A phenylalanine lies among the leucines and isoleucines of a helical surface on this target, a Clostridium phage protein of the HK97 gp10 family. The site continues along neighboring strands, and the design facing it is a 63-residue minibinder.

Target sequence: MSVDVELTGISELIEKLQATNAKFNSVENKALKAGARPILDDMKTTKAFKDRSGDLRDDLSIGSIRSKNGIKSIQIGIDKNDISAVYYGKFIEFGSSHEVAKPFIQPAYERHKKEAVEIIKEEIRQALK

Starting binder: EILYERPGYRIVEEDGKLFLEFYIPESEWQEFNIERLVEVMNLGEEEKERVAKAFEKIFEEEQ

Co-folded model of the target and the binder:
């Protein structure tokens, strides 16, 4: 009985946290978007391609947030259903039989991944106050 | 279609989109939840440890 009371108390605290999870979803989504910003900005400053009318660079944006099995992810890239920009961006990133790869997506993530995590953590900590 | 994949992120072409997709590991989300409980309930270090263990049990049972 006494041991079970202590475990019940912790379970009640966890249940209380889960009941307020909707408020945390908004905070988590805001934090993910804030962390994605440096990665997006890096992509937008790439020299891997020259601007053209209707640019790939202008199509880059922060996209959807997905949640699966309690894990949230965020999308950064071409979110406008622009087939020409997608085709061009893909060939720049990975290359083709006619062009050497000039990656701009992967390096933007790698350069800023630690910064993104720290921004996300700080945003959530601020919201906890 | 997954064009490139590594732990923690991937590059995907899907539904007329091309994007980097990255995620925060489940352990990071659990840490944030624990920090919230500590602040709201003014928990001590010993209670924090018990909460952390309870979160681990819940996560394992949901797998």
């Amino acid at each position: 009985m006494s041991v079970d009371v202590e475990l019940t108390g912790i379970s009640e605290l966890i249940e209380k946290l889960q009941a307020t999870n909707a408020k945390f979803n908004s905070v988590e989504n805001k934090a993910l978007k804030a962390g994605a910003r440096p990665i997006l900005d890096d992509m937008k400053t790439t020299k891997a391609f020259k601007d053209r009318s209707g640019d790939l660079r202008d199509d880059l944006s922060i996209g959807s947030i997905r949640s699966k099995n309690g894990i949230k992810s965020i999308q950064i890239g071409i979110d406008k259903n622009d087939i020409s920009a997608v085709y061009y961006g893909k060939f720049i990133e990975f290359g083709s039989s006619h062009e050497v790869a000039k990656p701009f997506i992967q390096p933007a993530y790698e350069r800023h991944k630690k910064e993104a995590v720290e921004i996300i953590k700080e945003e959530i900590r601020q919201a906890l106050k | 279609e997954i064009l490139y994949e590594r732990p923690g992120y991937r590059i995907v072409e899907e539904d007329g989109k091309l994007f980097l997709e990255f995620y925060i590991p489940e352990s990071e989300w659990q840490e944030f939840n624990i920090e919230r409980l500590v602040e709201v309930m003014n928990l001590g270090e010993e209670e924090k440890e018990r909460v952390a263990k309870a979160f681990e049990k819940i996560f394992e049972e949901e797998q």

Every structure here is predicted, and every change in binding is a computer model's judgment of that structure, with nothing measured. Each step is compared with the baseline, the best design so far. Swapped residues belong to the binder, and the residues they touch belong to the target.

Problem 1. The first step puts aspartate in place of Glu26, tyrosine in place of Asn33 and glutamate in place of Arg50. Glu26 grazes Gly70 and Ile71, Asn33 has no steady partner, and Arg50 touches Ile10 and forms a salt bridge with Glu6. What follows?

Solution. Predicted affinity rises sharply, and all three swaps enter the baseline. Tyr33 lies against the target's Phe24, Glu28, Ile124 and Leu128 and hydrogen bonds to that glutamate. Asp26 makes a backbone hydrogen bond with Gly70, while Glu50 keeps only Ile10. Covering a hydrophobic patch plausibly helps, though this step isolates no single swap.

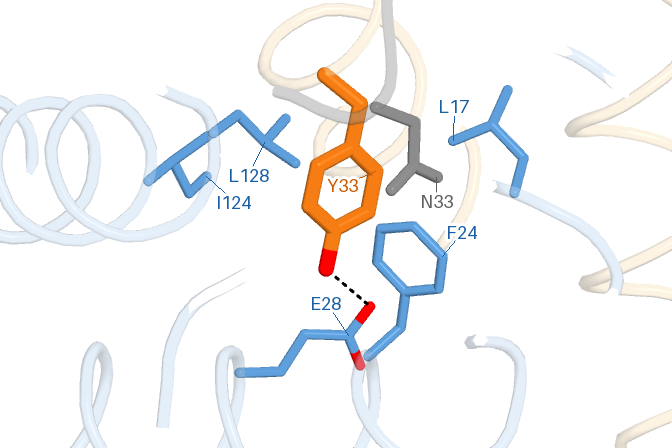
Tyrosine in place of Asn33 near target Phe24, Glu28, Ile124 and Leu128, with the old side chain gray, the new one orange and target residues blue. In every panel, a dashed line is a polar contact in that particular model; a bond that most other predictions lack is treated as absent in the text.

Problem 2. Take leucine in place of Trp29, methionine in place of Phe32 and phenylalanine in place of Met41. Trp29 touches the target's Glu28, Ala31, Leu32, Ile120 and Ile124; Phe32 meets Ile120, Lys121 and Ile124; Met41 meets Leu13. How does the design fare?

Solution. The score is essentially level, so the baseline stays. Met32 and Phe41 keep their predecessors' partners, while Leu29 touches just the target's Glu28 and Lys72. The tryptophan's broad contact seems dispensable, unless the other swaps compensate.

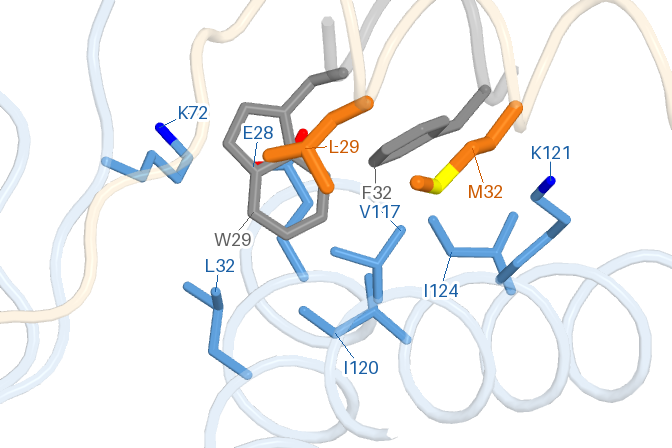
Leucine in place of Trp29 and methionine in place of Phe32, near target Glu28, Leu32, Lys72, Ile120 and Ile124.

Problem 3. Tyr23, on the binder's third strand, rests against Ile71 and Ser73. What comes of leucine in place of Tyr23?

Solution. The design is superior by the score, and Leu23 is carried forward. It touches only Ile71, while elsewhere the binder's Phe32 gains Val117. Branched aliphatic side chains may pair well across these strands, but the contacts leave the gain largely unexplained.

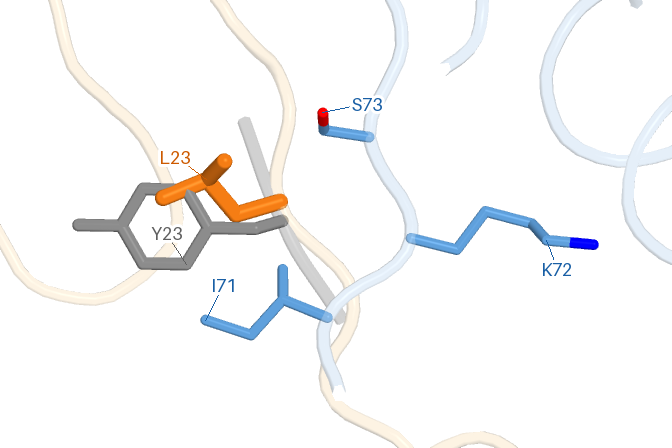
Leucine in place of Tyr23, beside target Ile71, Lys72 and Ser73.

Problem 4. Consider methionine in place of Phe32, asparagine in place of Tyr33 and leucine in place of Phe59. Phe32 lies along the target's helix from Val117 to Ile124, Tyr33 covers the Phe24 patch, and Phe59 grazes the target's Glu28. Which way does the prediction move?

Solution. Predicted affinity falls steeply, and the swaps are dropped. Asn33 keeps a hydrogen bond to the target's Glu28 but none of the packing, Met32 loses Val117, and Leu59 has no steady partner. Since Met32 was tolerated in step 2, the uncovered patch is the likelier cause.

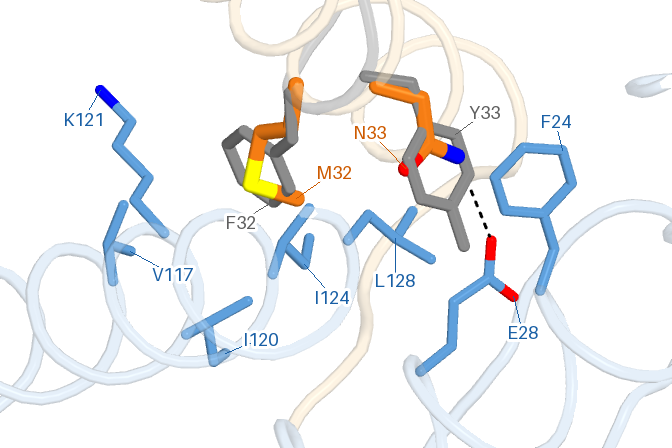
Methionine in place of Phe32 and asparagine in place of Tyr33, near target Phe24, Glu28, Val117 and Ile124.

Problem 5. This step has leucine in place of Glu28, leucine in place of Trp29 and glutamine in place of Glu62. The binder's Glu28 has no steady contact, Trp29 spans Leu32, Lys72, Ile124 and their neighbors, and Glu62 hydrogen bonds to Asn21. What is the result?

Solution. It is a predicted gain, and all three join the baseline. Leu28 brushes Val117, Leu29 touches Lys72 and Ile124, and Gln62 meets Asn25 while hydrogen bonding to the target's Glu28 and Lys72. A neutral amide can serve both an acid and a base, which may help, though the credit cannot be divided.

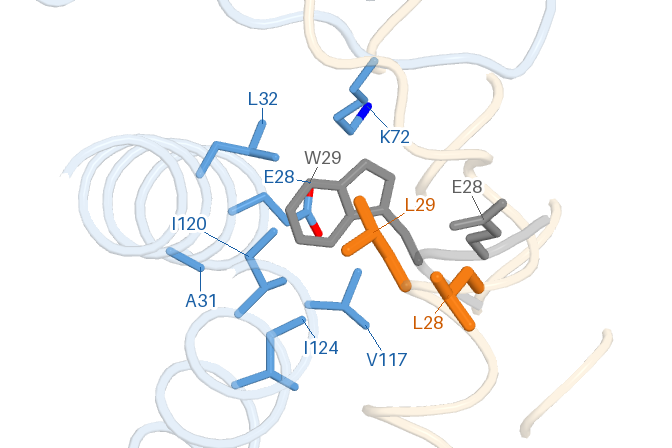
Leucines in place of Trp29 and binder Glu28, near target Leu32, Lys72, Val117 and Ile124.

Problem 6. What about aspartate in place of Gly16, tyrosine in place of Phe19 and glycine in place of Asp26? Gly16, in a loop, skims Lys80 through Asp82 and Val86. Phe19 rests on Gln75, and Asp26 touches Gly70 and pairs with Lys72.

Solution. A large predicted loss rules this set out. Asp16 reaches Asn81 and Ile83, and Tyr19 hydrogen bonds to Gln75, but Gly26 keeps only its backbone bond to Gly70. The missing salt bridge may matter, as may strain in a loop deprived of glycine.

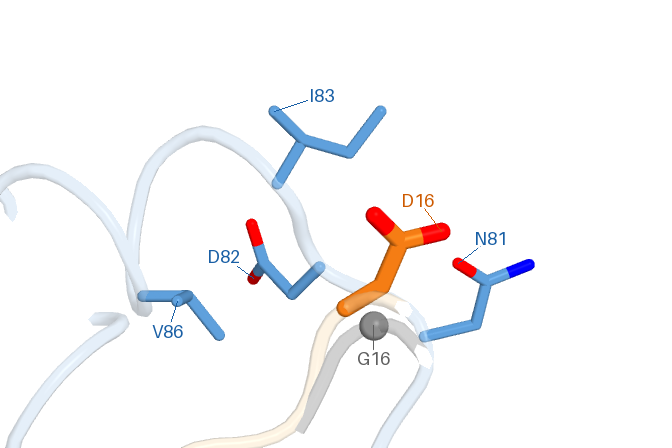
Aspartate in place of Gly16, near target Asn81, Asp82, Ile83 and Val86.

Problem 7. Try glutamine in place of Glu21, arginine in place of Leu28 and histidine in place of Glu47. Glu21 skims Ser73 through Gln75, Leu28 brushes Val117, and Glu47 touches Ile10 near the like-charged Glu6. What happens?

Solution. The design is far inferior by the score and is set aside. Gln21 and Arg28 make only glancing contacts, and His47 trades Ile10 for Glu6. The binder's Tyr33 also loses its hydrogen bond to the target's Glu28. Small disturbances may add up, but no culprit is clear.

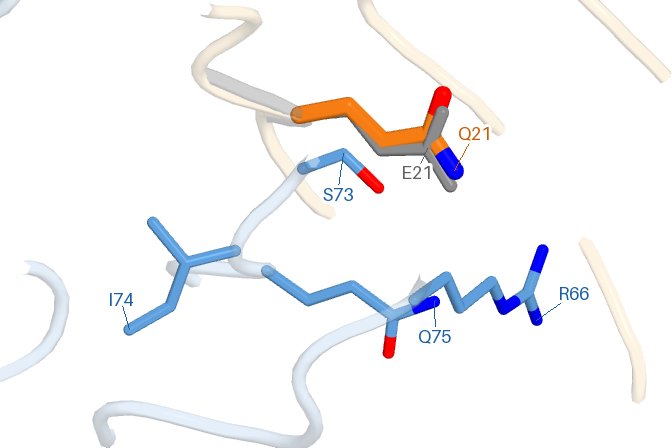
Glutamine in place of Glu21, near target Arg66, Ser73, Ile74 and Gln75.

Problem 8. Phe55, on the binder's second helix, nestles against Leu17 and Phe24. What does tyrosine in place of Phe55 do?

Solution. Predicted affinity falls a long way, so phenylalanine stays. Tyr55 loses Phe24 and only grazes Leu17. The added hydroxyl probably finds neither room nor a polar partner in this oily spot.

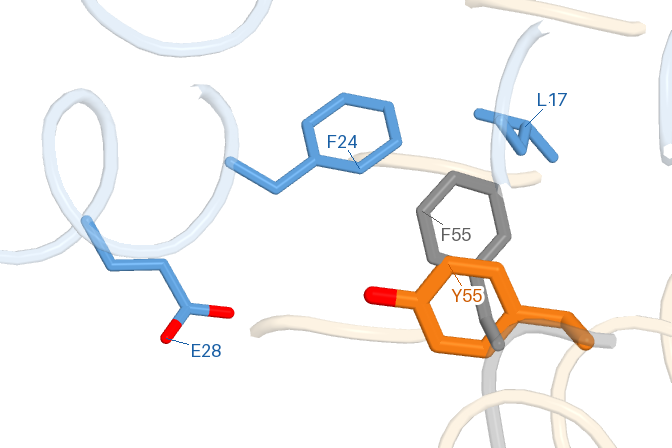
Tyrosine in place of Phe55, near target Leu17, Phe24 and Glu28.

Problem 9. Gln62 touches Asn25 and hydrogen bonds to the target's Glu28 and Lys72. How does asparagine in place of Gln62 compare?

Solution. It is inferior by the score, and glutamine remains. Asn62 bonds to Asn21 and Asn25 instead. One methylene shorter, it apparently cannot reach the charged pair.

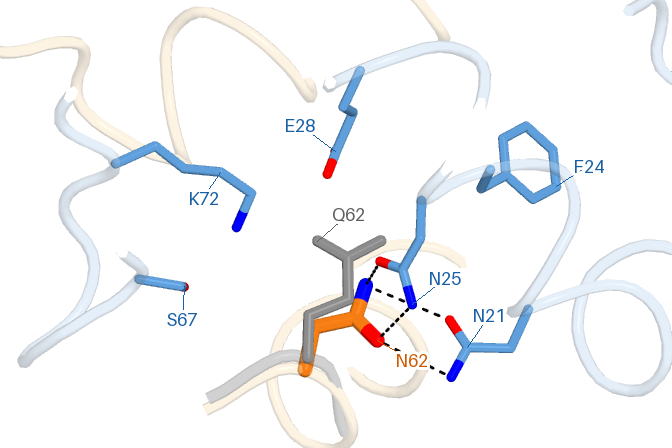
Asparagine in place of Gln62, near target Asn21, Asn25, Glu28 and Lys72.

Problem 10. Now take asparagine in place of Lys17, glutamine in place of Glu35 and phenylalanine in place of Gln63. Lys17 forms a salt bridge with Asp79, Glu35 has no steady partner, and Gln63 hydrogen bonds to Ser67 and the backbone of Asn69 and Gly70. What is the effect?

Solution. The predicted loss is large, and nothing is kept. Asn17 touches Ile78 and Asp79 and bonds to the Lys80 backbone, Gln35 grazes Lys121, and Phe63 finds no steady contact. Giving up polar anchors at both 17 and 63 is a plausible cause.

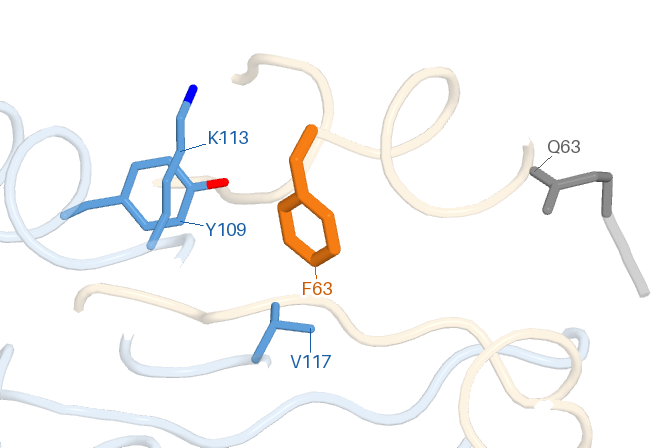
Phenylalanine in place of Gln63, with the old binder laid onto the new pose and target Tyr109, Lys113 and Val117 drawn.

Problem 11. Tyr33 touches the target's Phe24, Val27, Glu28, Ile124 and Leu128, hydrogen bonding to that glutamate and to the Phe24 backbone. What follows from leucine in place of Tyr33?

Solution. By the score it is far inferior, so tyrosine stays. Leu33 preserves most of the packing but loses Val27 and the hydrogen bonds. Together with step 4, this suggests the position needs both a broad nonpolar surface and a polar tip.

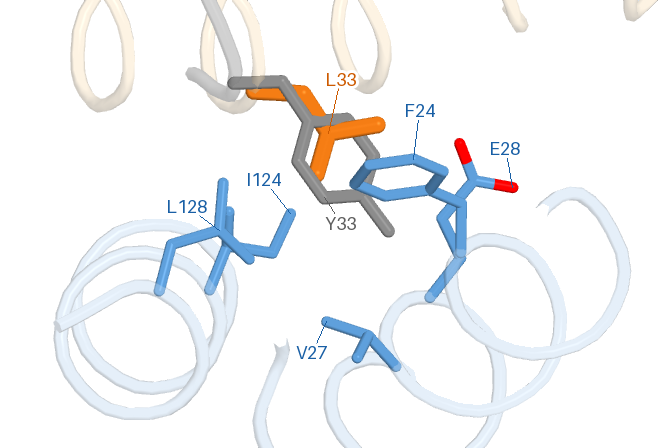
Leucine in place of Tyr33, near target Phe24, Val27, Glu28, Ile124 and Leu128.

Problem 12. Consider valine in place of Phe22, isoleucine in place of Leu43 and leucine in place of Glu50. Phe22 sits among Ile39, Ile74, Tyr109, Ala116 and Ile120, Leu43 has no steady contact, and Glu50 skims Ile10 and Ile14. Where does this lead?

Solution. Predicted affinity falls heavily, leaving the baseline unchanged. Val22 keeps the backbone bond to Ile74, but its side chain meets only Tyr109. Ile43 finds no partner, and Leu50 touches Ile10. An underfilled pocket at 22 is the likeliest explanation.

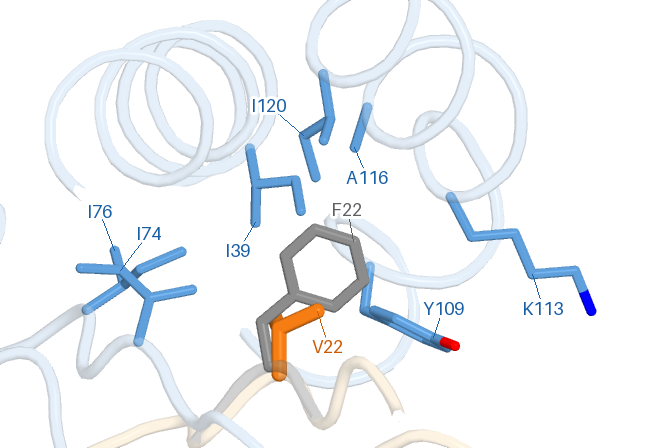
Valine in place of Phe22, among target Ile39, Ile74, Tyr109, Ala116 and Ile120.

Problem 13. What of arginine in place of Lys17, tyrosine in place of Glu50 and methionine in place of Phe59? Lys17 pairs with Asp79, Glu50 skims Ile10 and Ile14, and Phe59 rests on the target's Glu28 and Lys72.

Solution. The trio brings a large predicted loss and is discarded. Arg17 bonds to Asn81 and the Lys80 backbone, abandoning Asp79. Tyr50 reaches Leu7, and Met59 makes only faint contact. Keeping the charge does not preserve the salt bridge, which may be part of the cost.

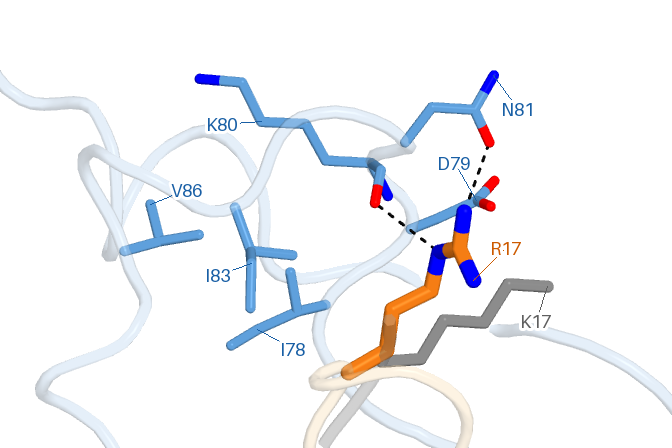
Arginine in place of Lys17, near target Ile78, Asp79, Lys80 and Asn81.

Problem 14. Leu37, on the binder's first helix, touches Leu17 and Leu128. What changes with valine in place of Leu37?

Solution. Predicted affinity holds about steady, and the baseline keeps leucine. Val37 merely brushes Leu128, so the lost packing seems to contribute little.

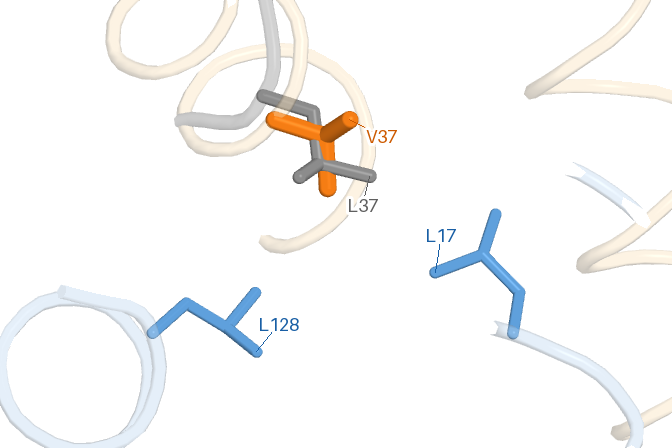
Valine in place of Leu37, near target Leu17 and Leu128.

Problem 15. Glu47 lies against Ile10, close to the negative charge of Glu6. How does methionine in place of Glu47 fare?

Solution. It is much inferior by the score and is not kept. Met47 touches Val3 and Leu7, while the binder's Tyr33 loses Val27 and its bond to the Phe24 backbone. Removing a repulsion would be expected to help, so a wider shift in pose may be responsible.

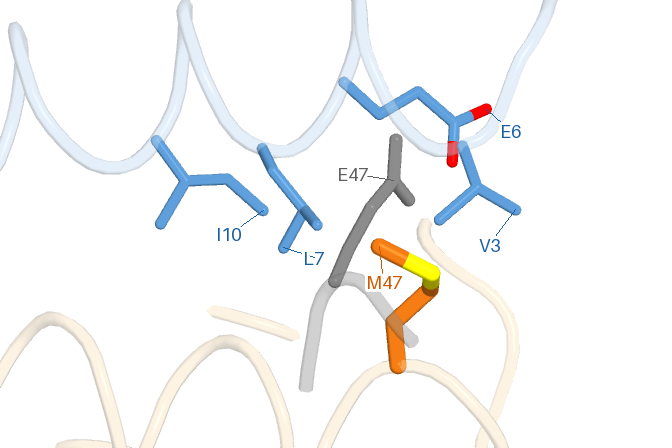
Methionine in place of Glu47 near target Val3, Glu6, Leu7 and Ile10, with the old binder laid onto the new pose.

Problem 16. Take glutamine in place of Tyr9, leucine in place of Glu35 and phenylalanine in place of Ile58. Tyr9 rests on Gln106 and Tyr109, Glu35 has no steady partner, and Ile58 meets Leu17, Asn21 and Phe24. What results?

Solution. Predicted affinity falls markedly, and the baseline stands. Gln9 trades Gln106 for a hydrogen bond to Glu110, Leu35 finds no partner, and Phe58 touches Leu17 and Gln18. The binder's Phe59 loses its contacts too, hinting that the bulkier ring displaces the helix.

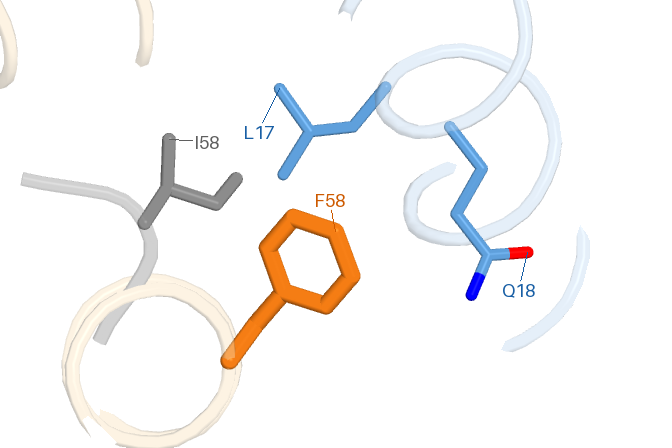
Phenylalanine in place of Ile58 near target Leu17 and Gln18, with the old binder laid onto the new pose.

Problem 17. This step has glutamine in place of Glu13, asparagine in place of Asp26 and histidine in place of Gln62. Glu13 and Asp26 form salt bridges with Lys90 and Lys72 respectively, and Gln62 bonds to the target's Glu28 and Lys72. What is the outcome?

Solution. It is a predicted loss, and the swaps are dropped. Gln13 keeps a hydrogen bond to Lys90, Asn26 holds Gly70 but not Lys72, and His62 only grazes Ser67. Weaker polar pairing probably explains it, though the swaps cannot be separated.

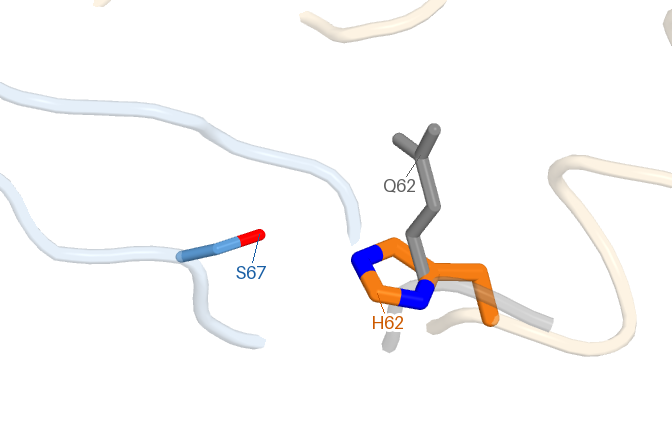
Histidine in place of Gln62 near target Ser67, with the old binder laid onto the new pose.

The best design overall comes from step 5 and carries Leu23, Asp26, Leu28, Leu29, Tyr33, Glu50 and Gln62. It is far superior to the start by the score, and its interface is predicted with confidence.

Final binder: EILYERPGYRIVEEDGKLFLEFLIPDSLLQEFYIERLVEVMNLGEEEKEEVAKAFEKIFEEQQ

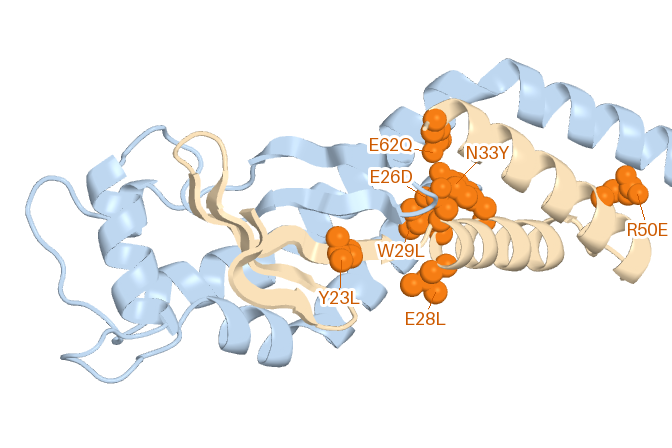
The whole final complex, with the target pale blue, the binder pale orange and side chains that differ from the start as orange spheres.

The predictions favor a binder strand whose backbone pairs with the target's Lys72, Ile74, Ile76 and Ile78, with hydrophobic side chains at binder positions 18, 20 and 24, a large one such as phenylalanine at 22, and leucine at 23. Around the target's Phe24, they favor the binder's Tyr33 for packing plus hydrogen bonding, and Phe55 for a purely nonpolar ring.

At the edges, they favor a glutamine at binder position 62, long enough to reach the target's Glu28 and Lys72. Less certainly, they favor keeping the binder's Glu13, Lys17 and Asp26 opposite Lys90, Asp79 and Lys72. Binder positions 29 and 37 appear to tolerate smaller hydrophobic residues. The changes to avoid, by these predictions, are a hydroxyl at 55, leucine at 33, a shorter amide at 62, methionine at 47 and probably a small side chain at 22.